# Editing a nanobody against a HEAT repeat protein

The starting design is a nanobody that lies across the helices and a connecting loop of its target, a HEAT repeat domain-containing protein from Nostocales. All structures and binding outcomes here are computed, not measured.

Target sequence: MLQLAPTDSVAIVASFLFDPKEQICELAALTLGESRLEEAFDLLRNCWQQTRNVELRGTLLLAIGMLRQDKAIDYLISIVAQGKDIDAKDAIAALAIYREDRELWQRVDQASKQRANQ

Starting nanobody: EVQLVESGGGLVQPGGSLRLSCAASGRIPNIDFMGWYRQAPGKGRELVAGIFVELGVTGYADSVKGRFTISRDNAKNTLYLQMNSLRPEDTAVYYCAFDGPPDGSGLGEFEDYWGQGTLVTVSS

This is the structural model for those sequences.
Amino acid sequence: MLQLAPTDSVAIVASFLFDPKEQICELAALTLGESRLEEAFDLLRNCWQQTRNVELRGTLLLAIGMLRQDKAIDYLISIVAQGKDIDAKDAIAALAIYREDRELWQRVDQASKQRANQ
Amino acid sequence: EVQLVESGGGLVQPGGSLRLSCAASGRIPNIDFMGWYRQAPGKGRELVAGIFVELGVTGYADSVKGRFTISRDNAKNTLYLQMNSLRPEDTAVYYCAFDGPPDGSGLGEFEDYWGQGTLVTVSS
Repeated sequence: MLQLAPTDSVAIVASFLFDPKEQICELAALTLGESRLEEAFDLLRNCWQQTRNVELRGTLLLAIGMLRQDKAIDYLISIVAQGKDIDAKDAIAALAIYREDRELWQRVDQASKQRANQ
Repeated sequence: EVQLVESGGGLVQPGGSLRLSCAASGRIPNIDFMGWYRQAPGKGRELVAGIFVELGVTGYADSVKGRFTISRDNAKNTLYLQMNSLRPEDTAVYYCAFDGPPDGSGLGEFEDYWGQGTLVTVSS
């Protein structure tokens, strides 16, 4: 089983985030998320900001959460607080792997309360 | 002109293993992705494993990760799927597919090459 090589592999896999076949895009997103490589965050986020495909958008946020990076978690929490309703729901789902992390989940709850006070 | 032929399917008990092969009859230029898909009765076709060809990076759907291994033999033009720890939920027709541009003419349309499928049944 091959792990992602550093920078070159990230760029190759990321080029498939815009593949015309949705399932290949989703596999690329999951592969980048599982790699936990720091470079993957910007690539996944940029694709998420550009695509209109609702299912792919959800998978991209899930992949961002899989990175287990502070900046990725901060980004997801900002979407919970200030994003569109559908994106906030997807971001909460992507953060679900951290539900047993009490401090992180308190941040998610607080972001949800902020959106309700708008 | 190029044909993909899958083999290696069959009946196996839960926990067992199978190795699927996909042989291409000739070279397809500019292939950039190779994948194994499966289709269970009443479900859509699902991509379960792929190779991003340039650097040989592999990816897996969560449902098969840790149990299935995709690999290729460039000299034989063959794609493999090693399936271990098989479960009844893995029962499906398995298809290989190669993605590449048509003939390299620059007309811009991608062309898929698909096999006819091989049946895997996991049953006690």

Numbering runs sequentially along each chain, not by an antibody scheme. Every edit is to the binder.

The binder's Phe33 (CDR1) and Phe52 (CDR2) cover a hydrophobic patch around target Phe16 and Leu27. CDR2 also reaches target Ser9, Ile12 and Val13, while CDR3's Asp99 and Asp112 form salt bridges with target Lys21. In the framework, Arg45 and Leu47 make backbone hydrogen bonds to target Gln23, and Lys65 pairs with target Glu34.

Each mutant is built from, and compared with, the current lead, initially this design.

## 1. Position 32

Problem: How does aspartate 32 to threonine, in CDR1, fare?

Solution: Predicted binding is greatly reduced. Both side chains rest against target Phe16, so the contacts do not explain the loss.

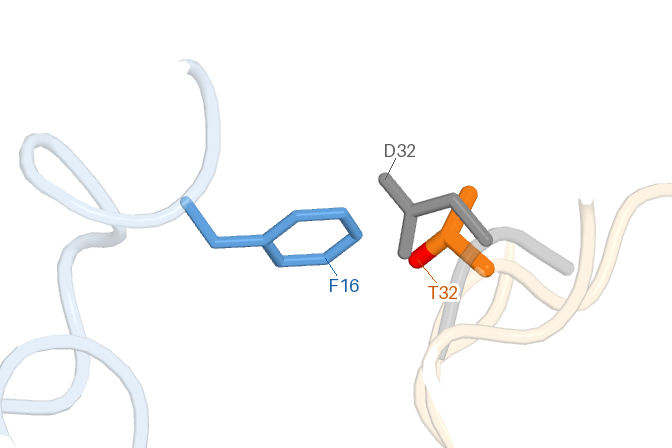
Aspartate 32 (gray) to threonine (orange), beside target Phe16 (blue). Here and below, any dashes link polar atoms that lie close in one sampled model; the text counts only contacts that most of the models share.

## 2. Position 52

Problem: What follows from phenylalanine 52 to arginine, in CDR2?

Solution: It comes out far behind in the prediction. The ring contacts target Val13, Phe16, Leu27, Ala28 and Thr31, a largely nonpolar surface probably unsuited to a charge. The mutant cannot be placed reliably.

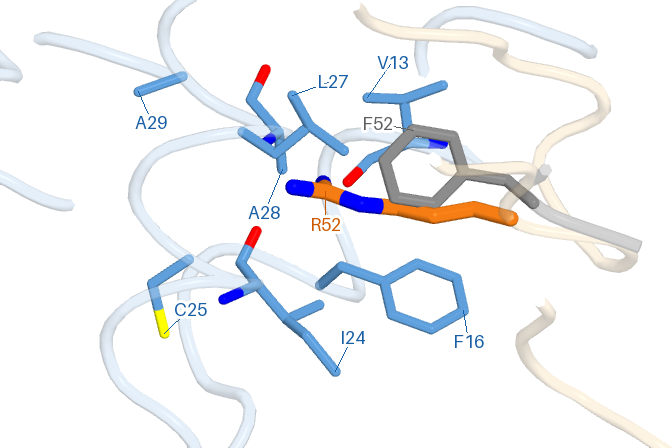
Phenylalanine 52 to arginine, overlaid on the earlier pose near target Val13, Phe16 and Leu27.

## 3. Position 33

Problem: What does phenylalanine 33 to leucine do in CDR1?

Solution: Predicted binding drops sharply, and no dependable binding position emerges. Leucine is hydrophobic but may not cover target Phe16, Ile24 and Leu27 as the flat ring does.

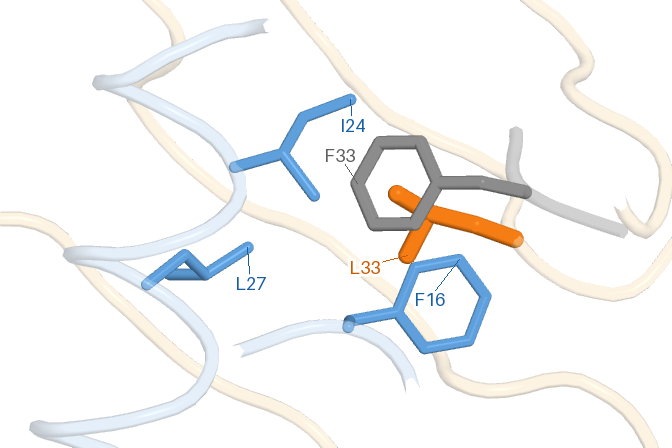
Phenylalanine 33 to leucine, with target Phe16, Ile24 and Leu27.

## 4. Position 58

Problem: How does threonine 58 to isoleucine, in CDR2, compare?

Solution: It falls behind in the prediction. Either residue only grazes target Thr31, but binder Leu55 loses contact with target Ser9, suggesting a shift in the loop.

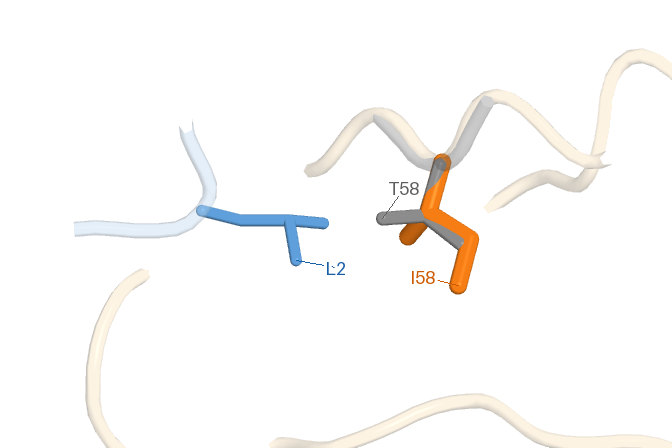
Threonine 58 to isoleucine, with target Leu2.

## 5. Position 54

Problem: What comes of glutamate 54 to glycine, in CDR2?

Solution: Predicted binding is much reduced, and the docking is uncertain. Glycine removes the side chain lying against target Ile12 and may also loosen the loop.

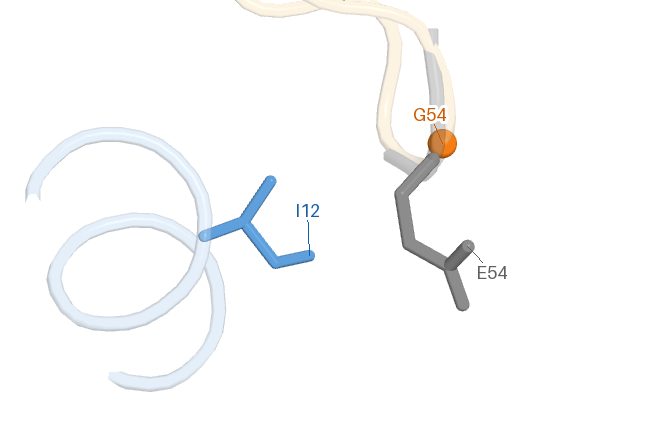
Glutamate 54 to glycine, beside target Ile12.

## 6. Position 33

Problem: What about phenylalanine 33 to tyrosine?

Solution: The mutant trails badly in the prediction and has no trustworthy placement. The added hydroxyl may be hard to bury against target Phe16, Ile24 and Leu27. Together with leucine's result, this suggests a closely fitted site.

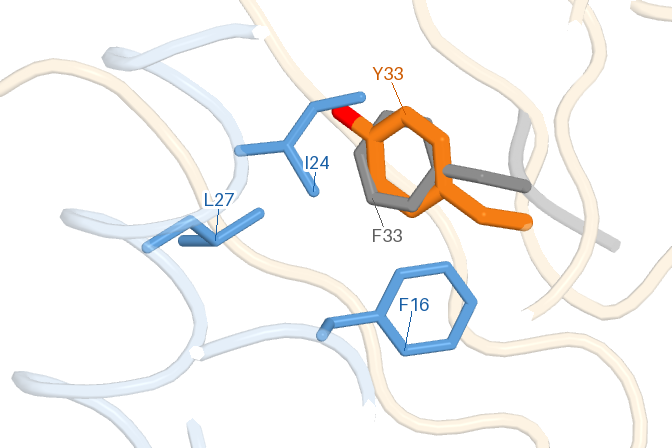
Phenylalanine 33 to tyrosine, with target Phe16, Ile24 and Leu27.

## 7. Position 32

Problem: What is the effect of aspartate 32 to methionine?

Solution: Predicted binding falls steeply. A greasy side chain might seem a better neighbour for target Phe16 than aspartate, yet no reliable complex emerges.

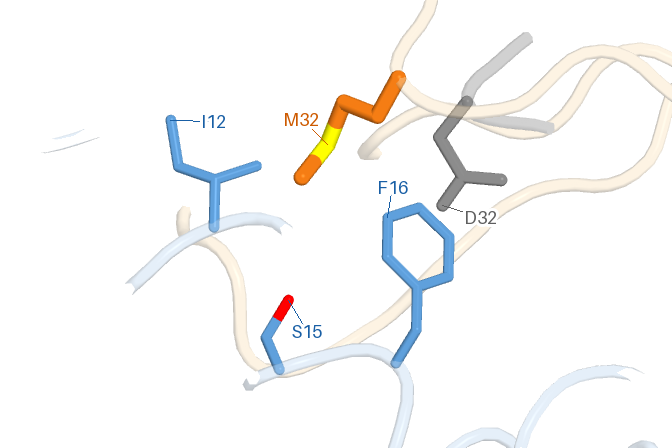
Aspartate 32 to methionine, near target Ile12, Ser15 and Phe16.

## 8. Position 55

Problem: How does leucine 55 to isoleucine, in CDR2, fare?

Solution: It comes out ahead in the prediction and becomes the current lead. Isoleucine keeps the contacts with target Ser9 and Ile12 but leaves target Asp8, while binder Phe52 loses target Leu27. Branching nearer the backbone may fit better, though the contacts alone do not explain the gain.

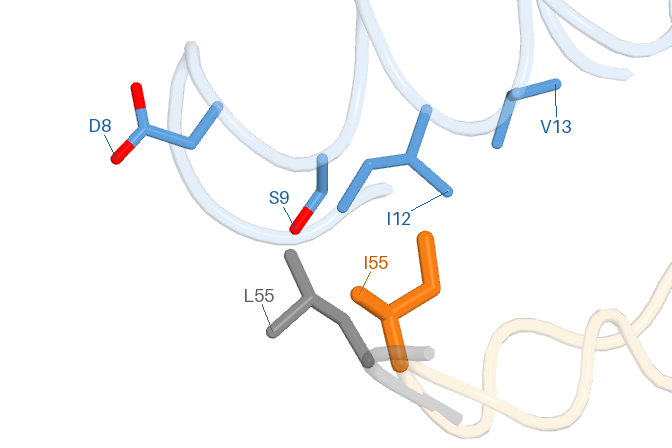
Leucine 55 to isoleucine, with target Asp8, Ser9, Ile12 and Val13.

## 9. Position 52

Problem: What does phenylalanine 52 to threonine do?

Solution: Predicted binding is greatly reduced, with the placement left in doubt. Threonine is probably too small to span target Val13, Phe16, Ala28 and Thr31. Like arginine, it lacks the broad nonpolar ring.

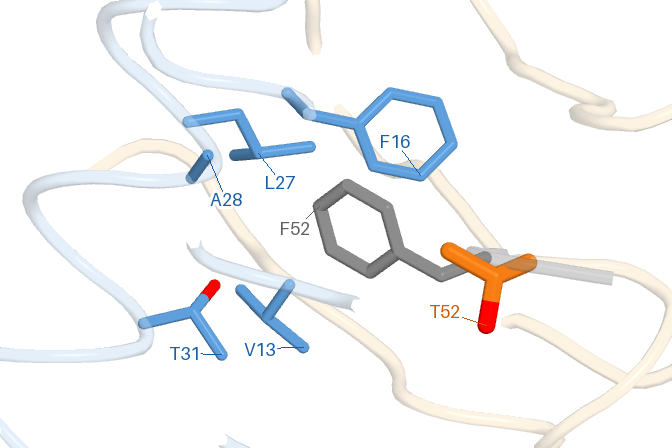
Phenylalanine 52 to threonine, overlaid on the earlier pose near target Val13, Phe16 and Thr31.

## 10. Position 112

Problem: How does aspartate 112 to serine, in CDR3, compare?

Solution: Predicted binding is essentially unchanged, so aspartate stays. Its salt bridge to target Lys21 becomes a hydrogen bond, which may suffice because binder Asp99 also pairs with that lysine.

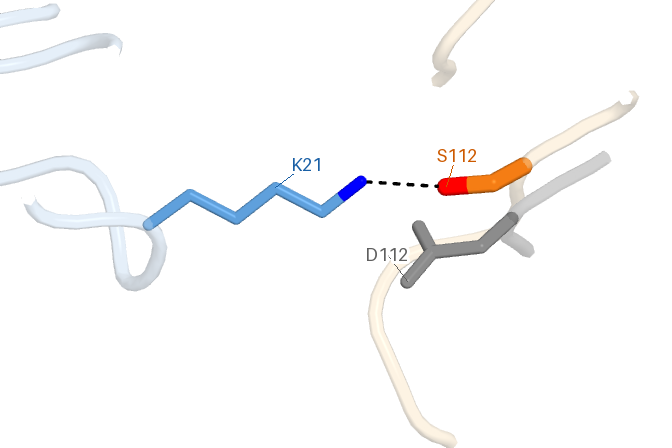
Aspartate 112 to serine, beside target Lys21.

## 11. Position 102

Problem: What follows from proline 102 to arginine, in CDR3?

Solution: Predicted binding is improved, and the edit joins Ile55 in the current lead. Proline has no lasting target contact, whereas arginine forms a salt bridge with target Asp19, the likely source of the gain. Binder Phe110 also comes to rest against target Lys21.

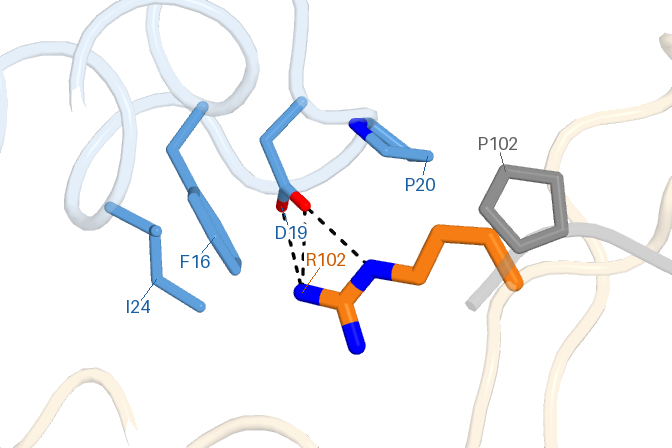
Proline 102 to arginine, with target Phe16, Asp19, Pro20 and Ile24.

## 12. Position 32

Problem: What about aspartate 32 to isoleucine?

Solution: It lands far behind in the prediction, without a credible docked position. Aspartate only brushes target Phe16 in the current lead. With threonine and methionine also losing, its carboxylate may matter indirectly, perhaps by shaping CDR1.

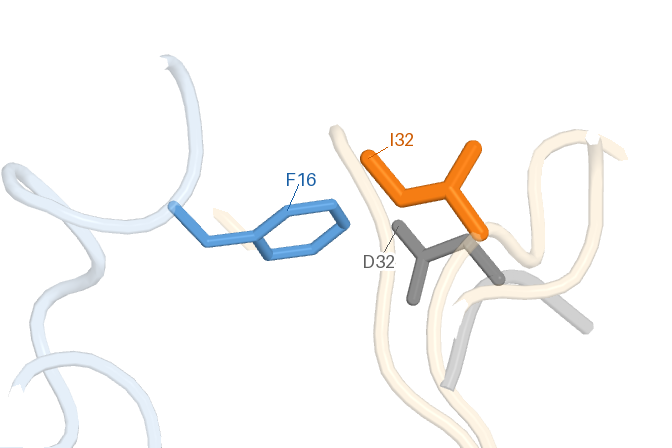
Aspartate 32 to isoleucine, beside target Phe16.

## 13. Position 29

Problem: What does proline 29 to serine do in CDR1?

Solution: The prediction is about level, and proline stays. Neither residue consistently touches the target, which probably explains the tolerance.

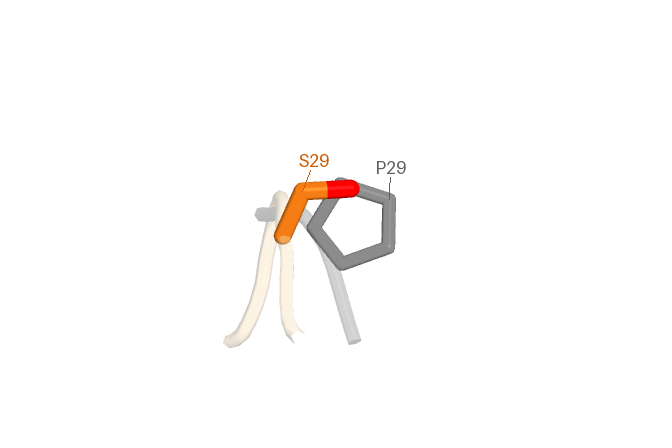
Proline 29 to serine, with no target residue near enough to draw.

## 14. Position 59

Problem: How does glycine 59 to proline, in CDR2, fare?

Solution: Predicted binding is heavily reduced. Glycine skims target Leu27 and Thr31; proline presses on that leucine, and binder Phe33 loses hold of it. Binder Lys65 stops lying against target Glu34, and binder Asp99 nears the like-charged target Asp19. The added ring seems to displace its neighbours.

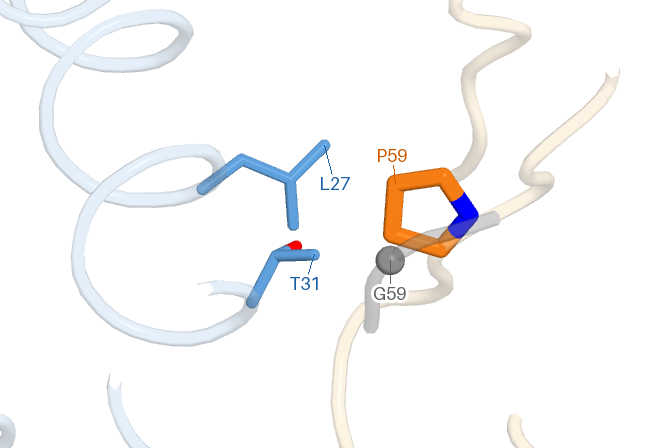
Glycine 59 to proline, with target Leu27 and Thr31.

## 15. Position 55

Problem: What comes of isoleucine 55 to valine?

Solution: The mutant moves ahead in the prediction, so the current lead now carries Val55 and Arg102. Valine retains target Ser9 and Ile12, while binder Val57 trades target Leu2 for target Val13. A smaller β-branched residue may let the loop settle better against the helix.

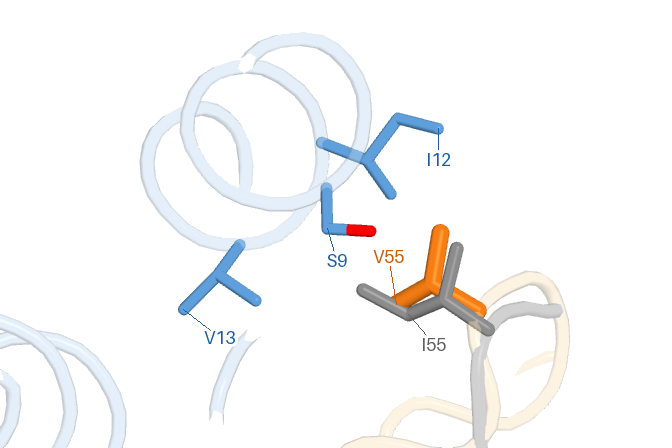
Isoleucine 55 to valine, with target Ser9, Ile12 and Val13.

## 16. Position 59

Problem: What is the effect of glycine 59 to methionine?

Solution: Predicted binding declines sharply. Methionine replaces glycine's light touch with packing against target Leu27, Leu30 and Thr31, but binder Phe52 loses target Leu27 and Thr31. The new contacts apparently cost more valuable ones.

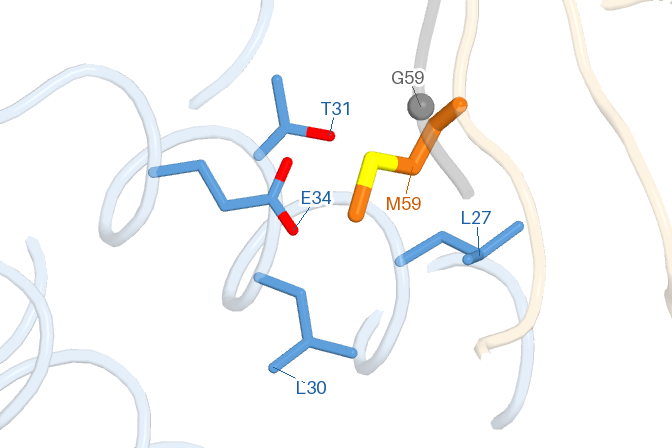
Glycine 59 to methionine, with target Leu27, Leu30, Thr31 and Glu34.

## 17. Position 59

Problem: How does glycine 59 to tyrosine compare?

Solution: It comes out far behind in the prediction and cannot be docked with confidence. There is probably no room for a ring where glycine passes target Leu27 and Thr31.

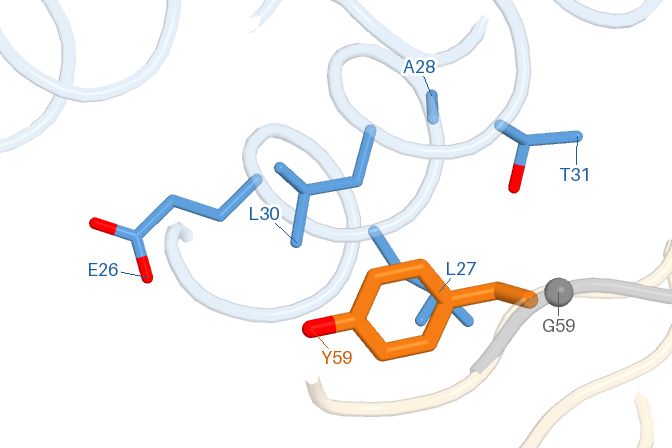
Glycine 59 to tyrosine, overlaid on the earlier pose near target Leu27, Leu30 and Thr31.

## 18. Position 59

Problem: What does glycine 59 to proline do with binder Val55 present?

Solution: Predicted binding is reduced, and glycine stays. Proline again meets target Leu27, which binder Phe33 and Phe52 both lose. Binder Val57 leaves target Val13, and binder Asp62 approaches the similarly negative target Glu34. Crowding remains the likely cause.

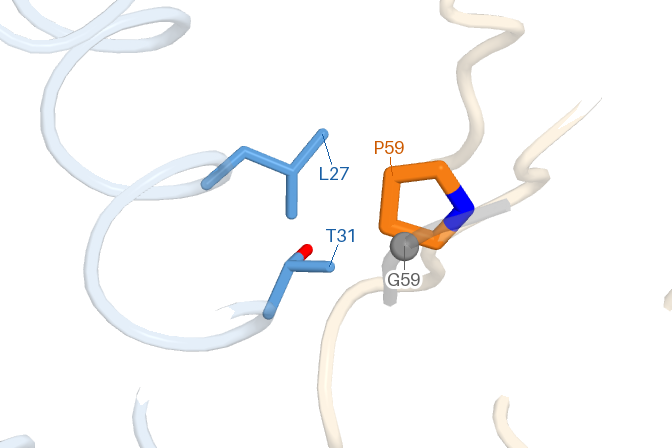
Glycine 59 to proline, beside target Leu27 and Thr31.

## What this target wants

The best design is mutant 15, combining leucine 55 to valine with proline 102 to arginine. It comes out far ahead of the start in the prediction, with a confidently modelled interface.

Final nanobody: EVQLVESGGGLVQPGGSLRLSCAASGRIPNIDFMGWYRQAPGKGRELVAGIFVEVGVTGYADSVKGRFTISRDNAKNTLYLQMNSLRPEDTAVYYCAFDGPRDGSGLGEFEDYWGQGTLVTVSS

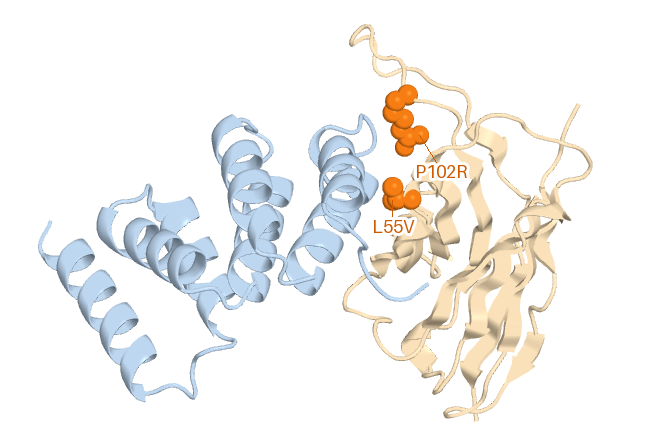
The final complex, with the target pale blue, the binder pale orange and the changed side chains as orange spheres.

The predictions favor phenylalanine at binder positions 33 and 52, covering the hydrophobic patch around target Phe16 and Leu27, with framework Leu47 alongside. Against target Ser9, Ile12 and Val13, they favor a small β-branched residue at binder position 55, with Glu54 and Val57 retained.

Polar partners surround this core. Binder Arg102 meets target Asp19, binder Lys65 meets target Glu34, and the framework backbone hydrogen-bonds to target Gln23. Binder Asp99 and Asp112 pair with target Lys21, although serine serves about as well at 112, and binder Phe110 covers target Pro20 and Lys21.

The predictions disfavor replacing either core ring, exchanging binder Asp32 for the uncharged residues tried, stripping the side chain from binder Glu54, or putting isoleucine at binder position 58. They consistently favor glycine at binder position 59, where added bulk appears to disturb the packing around it.